# Mutating a minibinder against a Jannaschia MarR regulator

The starting design is a 63-residue minibinder that rests its second and third helices against a DNA-binding MarR family transcriptional regulator from Jannaschia.

Target sequence: MPDDQTSREAELRQTFAIFNEVAIVAQLSRTMFEARLPDGAGVPHFSLVNHLTRVRDGQTPLALARAFQVPKNTMTHTISGAVKHGWVVLKPHPTDGRSKTVWLTEAGRAFRKEAIAALAPDLAEVNAATTPEDRAALLERLTELRVFLDAYRDPKGSSG

Starting design: MTVIEKFRLDMQKAVEKGESEDYLDGIYWDYFEYMLENGYSQEDLNELNKVFDEEYAKWKARQ

Predicted complex (target, then binder):
């Protein structure tokens, strides 16, 4: 069994290349999706509205910043943009007078549905350029990597 | 003083006093809601965000 510095380096380069490709694909797909959103809206606004729909409405900005793994001030800007668009509203926290809770509006629910529908033609173009087998394999491997990285980030709470 | 200058002063005082992160956030939301209700432009709201980021960075460095 060789302690092969060259083999070890090649494996590290491959892992770095994977992360680099994921970053580029994320940027390209974000640009594609954001072209379908209203002016001043981005993936963070959609992600916020999607999270409140699918996970839990009425969360605090701090809880949301933790959920998205972003700095608090970044989350503050996303929320304020969503408020300006009318997609969410702020309500006082019931027991902490300085804190707020973030709630979906009907406009926010409609925005989410419309954004998903608007992306469908772009996804169809990607589907036309790929095969179902390759997409399924890629999804499986990326999901496995995400599960590992989630666990690596929080080893005490990772068993889930 | 302009609304932005008042906001910066309030944030600076809170940072110097060592107030909590939630306290700083509360100052932001009070000014944001006031400015939104009073028809301030997107450019004004962008300046609010810029000042918040500047003062929040100072607060974070003191932690």
């Amino acid at each position: 069994m060789p302690d092969d510095q060259t083999s070890r380096e090649a494996e590290l380069r491959q892992t770095f290349a994977i992360f680099n490709e994921v970053a580029i694909v994320a940027q390209l797909s974000r640009t594609m999706f954001e072209a379908r959103l209203p002016d001043g809206a981005g993936v963070p606004h959609f992600s916020l509205v999607n999270h409140l729909t699918r996970v839990r409405d009425g969360q605090t900005p701090l809880a949301l910043a933790r959920a998205f793994q972003v700095p608090k001030n970044t989350m503050t800007h996303t929320i304020s943009g969503a408020v300006k668009h009318g997609w969410v509203v702020l309500k006082p926290h019931p027991t902490d007078g300085r804190s707020k809770t973030v709630w979906l509006t009907e406009a926010g629910r409609a925005f989410r549905k419309e954004a998903i529908a608007a992306l469908a033609p772009d996804l169809a173009e990607v589907n036309a350029a790929t095969t179902p087998e390759d997409r399924a394999a890629l999804l499986e491997r990326l999901t496995e990597l995400r599960v590992f990285l989630d666990a690596y980030r929080d080893p005490k709470g990772s068993s889930g | 003083m302009t609304v932005i200058e008042k906001f910066r002063l309030d944030m600076q005082k809170a940072v110097e006093k060592g107030e909590s992160e939630d306290y700083l956030d509360g100052i932001y939301w009070d000014y944001f809601e006031y400015m939104l209700e009073n028809g301030y432009s997107q450019e004004d709201l962008n300046e609010l965000n810029k000042v918040f980021d500047e003062e929040y960075a100072k607060w974070k460095a003191r932690q």

The binder's second helix lays Tyr28, Trp29 and Phe32 along the target helix bearing Thr76 and Ser80, while its Asp25, Asp30 and Glu33 pair with the target's Lys72, Arg98 and Lys100, respectively. Its third helix meets the target's Asn73 and His77. All structures and outcomes here come from computation, with no experimental check.

Each variant is built on and compared with the incumbent, the best design so far. Mutations are always in the binder, and every residue mentioned from position 60 upward is the target's.

## 1. p.Trp29Met

Trp29, in the second helix, packs against the target's Thr76, Ile79, Ser80, Leu90 and Lys100. Is the methionine variant predicted to bind less well than the starting design?

Yes, less well, so it is dropped. The binder shifts, and Met29 touches only Pro61 and Thr76. A slim chain probably cannot cover the patch that the broad indole ring spans.

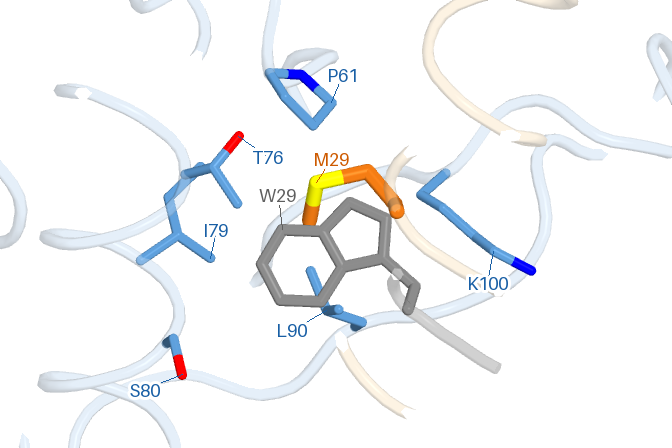
p.Trp29Met near the target's Pro61, Thr76, Ile79 and Leu90, with the old side chain gray, the new one orange and target residues blue. The close-ups each come from a single predicted structure, whose polar contacts are dashed; the text counts only contacts that most of the models share.

## 2. p.Leu36Phe

Further along that helix, Leu36 leans on the target's Lys84. Does phenylalanine here lose or gain predicted affinity?

It loses affinity and is discarded. The modelled complex has no reliable arrangement, so contacts cannot explain the loss.

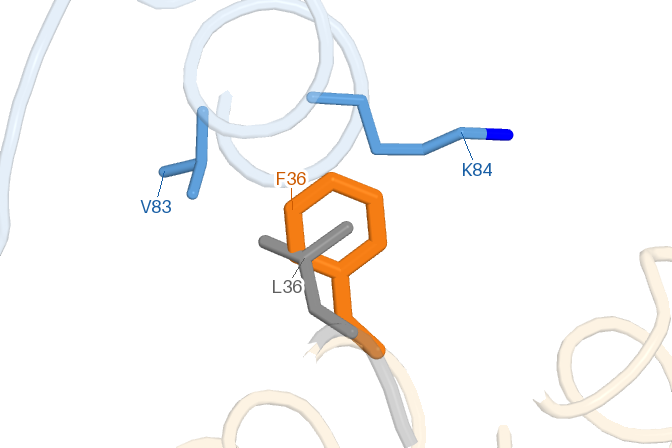
p.Leu36Phe with the target's Val83 and Lys84.

## 3. p.Glu33Met

Glu33, also in the second helix, forms a salt bridge with the target's Lys100. Is the interaction likely to be reinforced by methionine?

Yes, it is predicted to be greatly reinforced, and this variant becomes the incumbent. Met33 only grazes Val83 and Leu90. The binder shifts: Ser20 hydrogen-bonds to Asp96, Glu21 leaves Lys72 for Leu62 and Arg66, and Asp22 escapes the like charge of Asp96.

An uncharged chain may suit this greasy neighborhood better. The same contact changes accompany p.Trp29Met, however, so they cannot alone explain the gain.

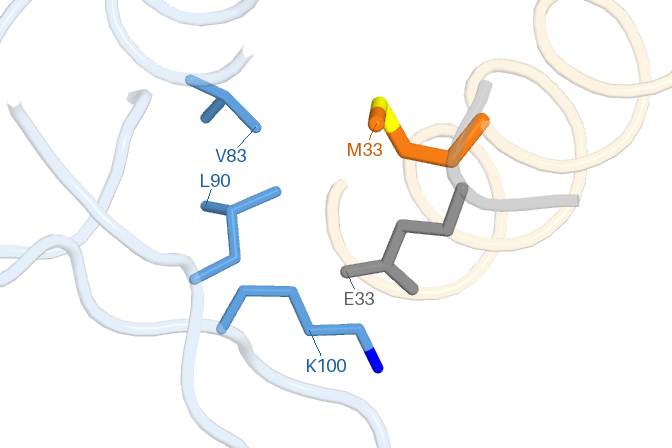
p.Glu33Met with the target's Val83, Leu90 and Lys100.

## 4. p.Asp25Tyr/p.Tyr28Phe/p.Leu36Lys/p.Asn49Asp

In the incumbent's second helix, Asp25 touches the target's Leu62 and pairs with Lys72, Tyr28 rests on Lys72 and Thr76, and Leu36 grazes Ser80. Asn49, in the third helix, brushes Asn73. Would this variant be expected to outcompete the incumbent?

Yes, plausibly it would, and all four mutations are carried forward. Tyr25 packs against Pro61, Leu62 and Lys72 and hydrogen-bonds to Thr76, while Asp49 takes over the salt bridge to Lys72. Phe28 and Lys36 keep their predecessors' contacts, and Trp29 trades Pro61 for Val83 and Lys100.

Adding a ring while still neutralizing Lys72 may be the benefit, but no single mutation can be credited.

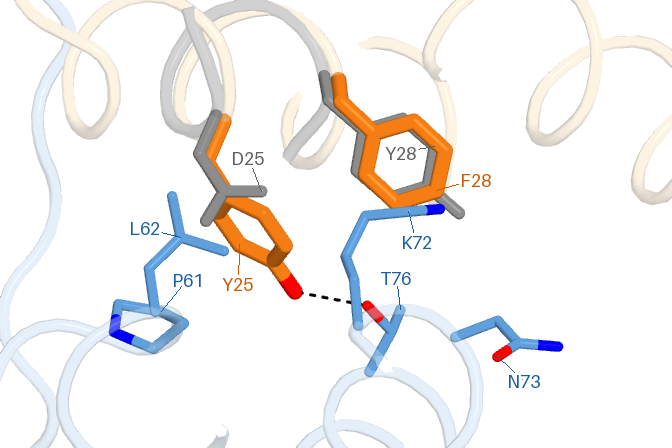
p.Asp25Tyr and p.Tyr28Phe with the target's Pro61, Leu62, Lys72 and Thr76.

## 5. p.Asp22Tyr/p.Asp30Glu/p.Phe32Leu/p.Phe52Arg

Along the second helix, Asp22 hydrogen-bonds to the target's Thr60, Asp30 pairs with Arg98 and Lys100, and Phe32 covers Thr76, His77 and Ser80. Phe52, in the third helix, lies against Lys72. Do these mutations do anything to predicted binding?

Yes, they weaken it greatly, and the incumbent stays. No dependable placement emerges. Arginine beside Lys72 could be repulsive, but any of the four might be responsible.

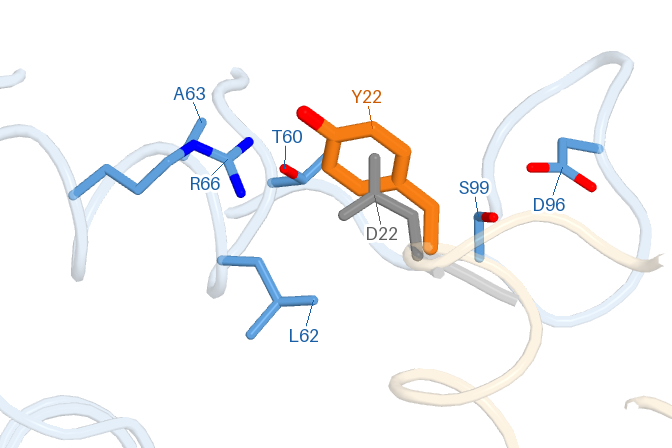
p.Asp22Tyr, laid onto the incumbent's pose, with the target's Thr60, Leu62, Asp96 and Ser99.

## 6. p.Asp22Glu/p.Asp30Asn/p.Phe32Met/p.Met33Leu

Asp22, Asp30 and Phe32 hold the contacts just described, and neighboring Met33 now skims the target's Ser80. Is this variant predicted to bind less well than the incumbent?

Yes, far less well, and it is set aside. Its position on the target is uncertain. Asparagine lacks the charge to pair with Arg98 and Lys100, which is one possible cause among several.

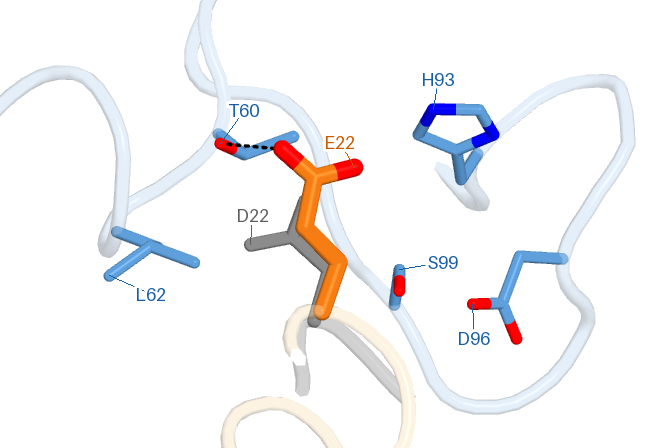
p.Asp22Glu with the target's Thr60, Leu62, His93, Asp96 and Ser99.

## 7. p.Ser20Asp/p.Glu21Asp/p.Ile27Trp/p.Lys36Leu

Ser20, in the loop before the second helix, hydrogen-bonds to the target's Asp96. Within the helix, Glu21 touches Leu62 and pairs with Arg66, Ile27 meets Arg98, and Lys36 brushes Ser80. Does the variant lose or gain predicted affinity?

It loses a great deal and is not kept. Asp20 faces the like charge of Asp96, and the shorter Asp21 keeps Leu62 but not the salt bridge. Trp27 and Leu36 retain the old partners. This variant cannot separate the changes in charge from those in bulk.

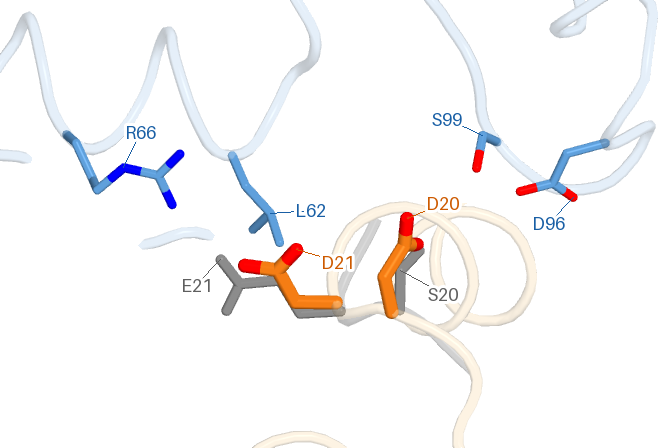
p.Ser20Asp and p.Glu21Asp with the target's Leu62, Arg66 and Asp96.

## 8. p.Phe32Met/p.Lys36Gly/p.Phe52Trp/p.Asp53Ser

Phe32 spans the target's Thr76, His77 and Ser80, and Lys36 lies lightly on Ser80. In the third helix, Phe52 packs against Lys72 and Asp53 just reaches it. Are these mutations likely to reinforce the interaction?

No, it is predicted to be severely undermined, so the incumbent stands. Met32 keeps only Thr76, which Phe28 loses. Trp52 stays on Lys72, but Gly36 and Ser53 make no lasting contact. Thinner packing, or a helix loosened by glycine, could contribute.

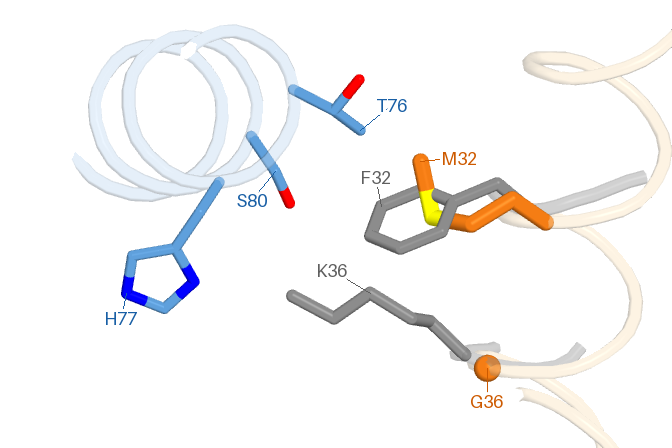
p.Phe32Met and p.Lys36Gly with the target's Thr76, His77 and Ser80.

## 9. p.Phe32Lys

Here only Phe32 changes, with lysine replacing the ring that covers the target's Thr76, His77 and Ser80. Would this variant be expected to outcompete the incumbent?

No, plausibly it would lose by a wide margin, and it is dropped. Lys32 merely brushes Asn73 and Thr76, Trp29 loses Lys100, and Lys72 switches its salt bridge from Asp49 to Asp53. A flexible, charged chain is probably a poor substitute for a flat ring here.

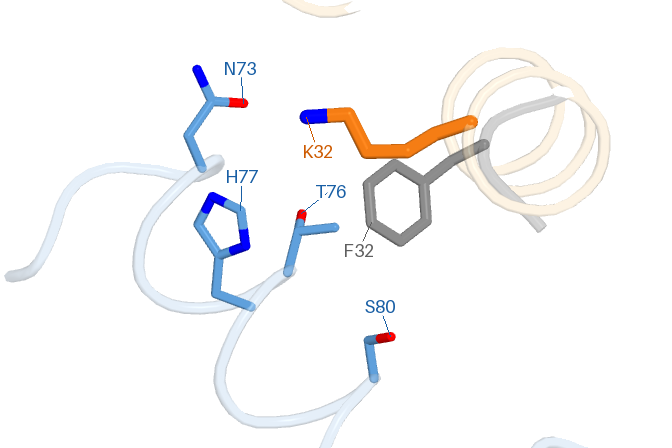
p.Phe32Lys with the target's Asn73, Thr76, His77 and Ser80.

## 10. p.Ser20Asp

The loop residue Ser20 hydrogen-bonds to the target's Asp96. Does aspartate, on its own, do anything to predicted binding?

Not really; it is about neutral and is not adopted. Asp20 sits near Asp96, but the binder's Glu19 no longer does, so one repulsion may simply replace another. This mutation alone does not account for the loss in variant 7.

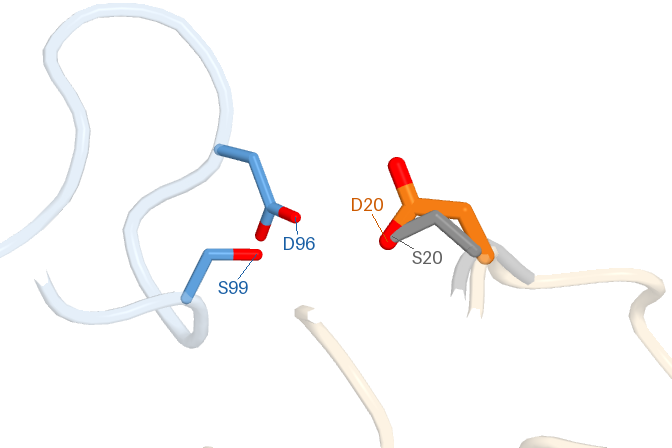
p.Ser20Asp with the target's Asp96 and Ser99.

## 11. p.Phe32Tyr

Tyrosine adds a hydroxyl to the second-helix ring lying on the target's Thr76, His77 and Ser80. Is this variant predicted to bind less well?

No, about as well, and the incumbent remains. Tyr32 packs only against Thr76, so the His77 and Ser80 contacts seem dispensable. Comparison with lysine suggests that the aromatic ring matters more than its exact partners.

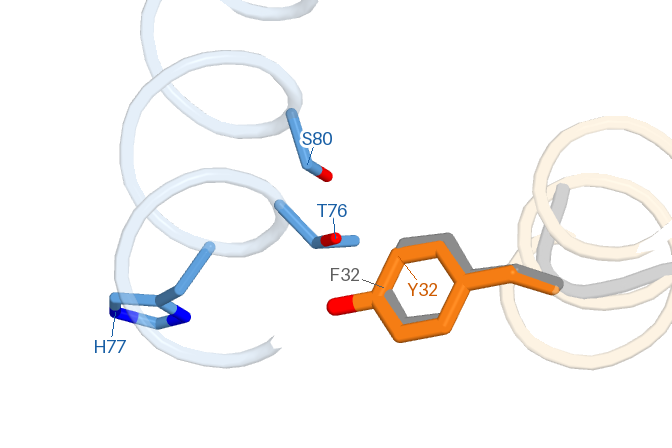
p.Phe32Tyr with the target's Thr76, His77 and Ser80.

## 12. p.Asp22Gly

Near the start of the second helix, Asp22 packs against and hydrogen-bonds to the target's Thr60. Does glycine lose or gain predicted affinity?

It loses heavily and is discarded. Gly22 only skims Asp96, Arg98 and Ser99, while Trp29 loses Val83 and Phe32 loses Ser80. Aspartate probably anchors this end of the helix, and glycine may also make it more flexible.

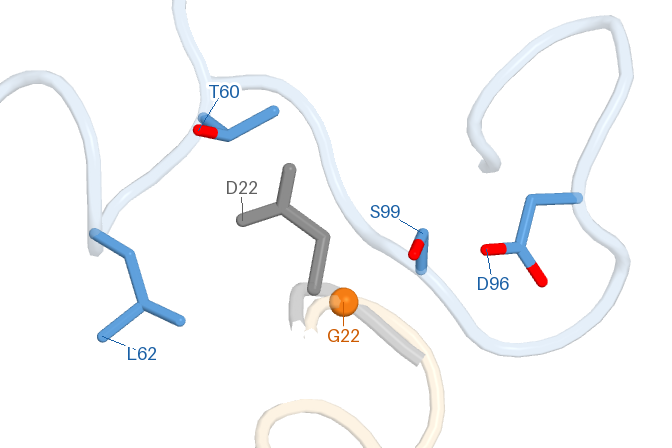
p.Asp22Gly with the target's Thr60, Leu62, Asp96 and Ser99.

## 13. p.Phe28Leu

Phe28, midway along the second helix, rests on the target's Lys72 and Thr76. Is leucine likely to reinforce the interaction?

No, predicted binding is left much as it is, and Phe28 stays. Leu28 keeps Lys72 but not Thr76, and the binder's Asp53 gains a salt bridge to Lys72. A smaller hydrophobic chain appears sufficient, perhaps helped by that new pairing.

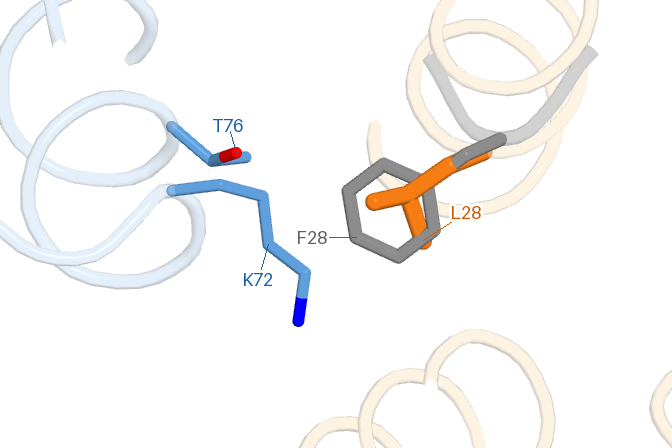
p.Phe28Leu with the target's Lys72 and Thr76.

## 14. p.Gly26Lys

Gly26, in the second helix, makes glancing contact with the target's Arg98 and Lys100. Would the lysine variant be expected to outcompete the incumbent?

No, plausibly it would lose badly, so it is not kept. Lys26 grazes Arg98, Ser99 and Lys100, while the binder's Tyr23 loses its packing on Asp96 and its backbone hydrogen bond to Ser99. New salt bridges elsewhere do not compensate. A long, positive chain probably crowds and repels this basic loop.

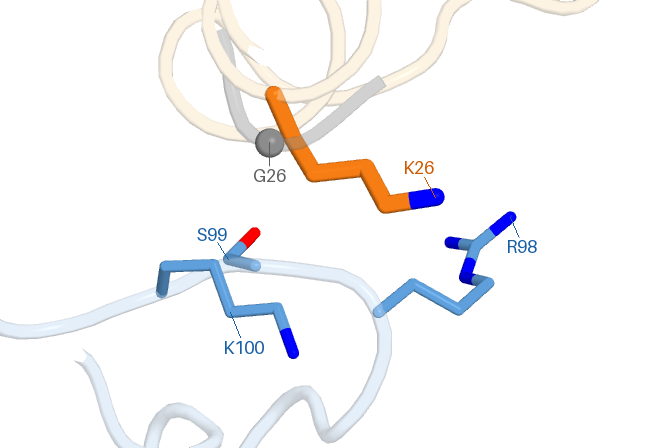
p.Gly26Lys with the target's Arg98, Ser99 and Lys100.

## 15. p.Glu21Lys

Early in the second helix, Glu21 touches the target's Leu62 and pairs with Arg66. Does reversing its charge do anything to predicted binding?

Not really; it is roughly neutral, and the incumbent is retained. Lys21 loses the salt bridge but still packs against Leu62. The bridge apparently adds little, perhaps because water competes for it.

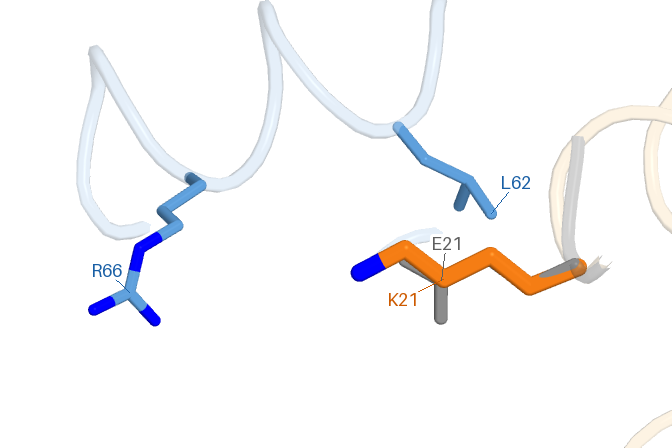
p.Glu21Lys with the target's Leu62 and Arg66.

## 16. p.Glu21Phe/p.Asp30Glu/p.Lys36Arg/p.Asp49His

Glu21 meets the target's Leu62 and Arg66, Asp30 pairs with Arg98 and Lys100, Lys36 skims Ser80, and Asp49 in the third helix pairs with Lys72. Is this variant predicted to bind less well than the incumbent?

Yes, far less well, and it is dropped. The complex has no trustworthy arrangement. The same happens in both other variants that change Asp30, which casts suspicion on that change without isolating it.

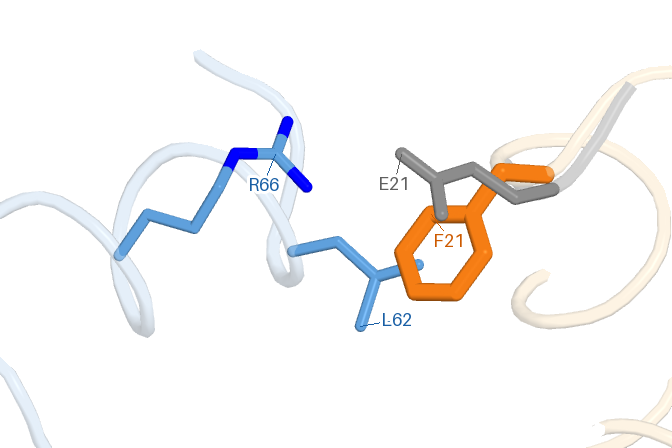
p.Glu21Phe, laid onto the incumbent's pose, with the target's Leu62 and Arg66.

## What the predictions favor

The best design is variant 4, carrying p.Asp25Tyr/p.Tyr28Phe/p.Glu33Met/p.Leu36Lys/p.Asn49Asp. Its interface is confidently modelled, and it is predicted to bind far better than the starting design.

Final design: MTVIEKFRLDMQKAVEKGESEDYLYGIFWDYFMYMKENGYSQEDLNELDKVFDEEYAKWKARQ

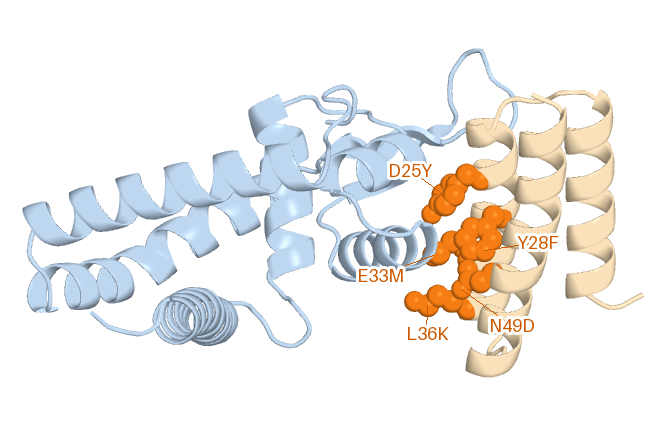
The final complex, with the target pale blue, the binder pale orange and side chains that differ from the start as orange spheres.

The predictions favor a second helix that presents broad rings to the target: Trp29 over Thr76, Ile79 and Leu90, and phenylalanine or tyrosine at binder position 32. Methionine is strongly preferred to glutamate at 33, while phenylalanine or leucine serves at 28. Tyr25 against Pro61 and Leu62, and Asp49 opposite Lys72, are supported only as part of a group.

The binder's Asp22 is favored beside the target's Thr60, and Gly26 leaves room for Tyr23 to meet the loop from Asp96 to Ser99. Asp30 complements Arg98 and Lys100, though it is never changed alone. Positions 20 and 21 each tolerate the single charge change tried.

The predictions argue against lysine at binder positions 26 or 32, glycine at 22, methionine at 29 and, at least in the starting design, phenylalanine at 36.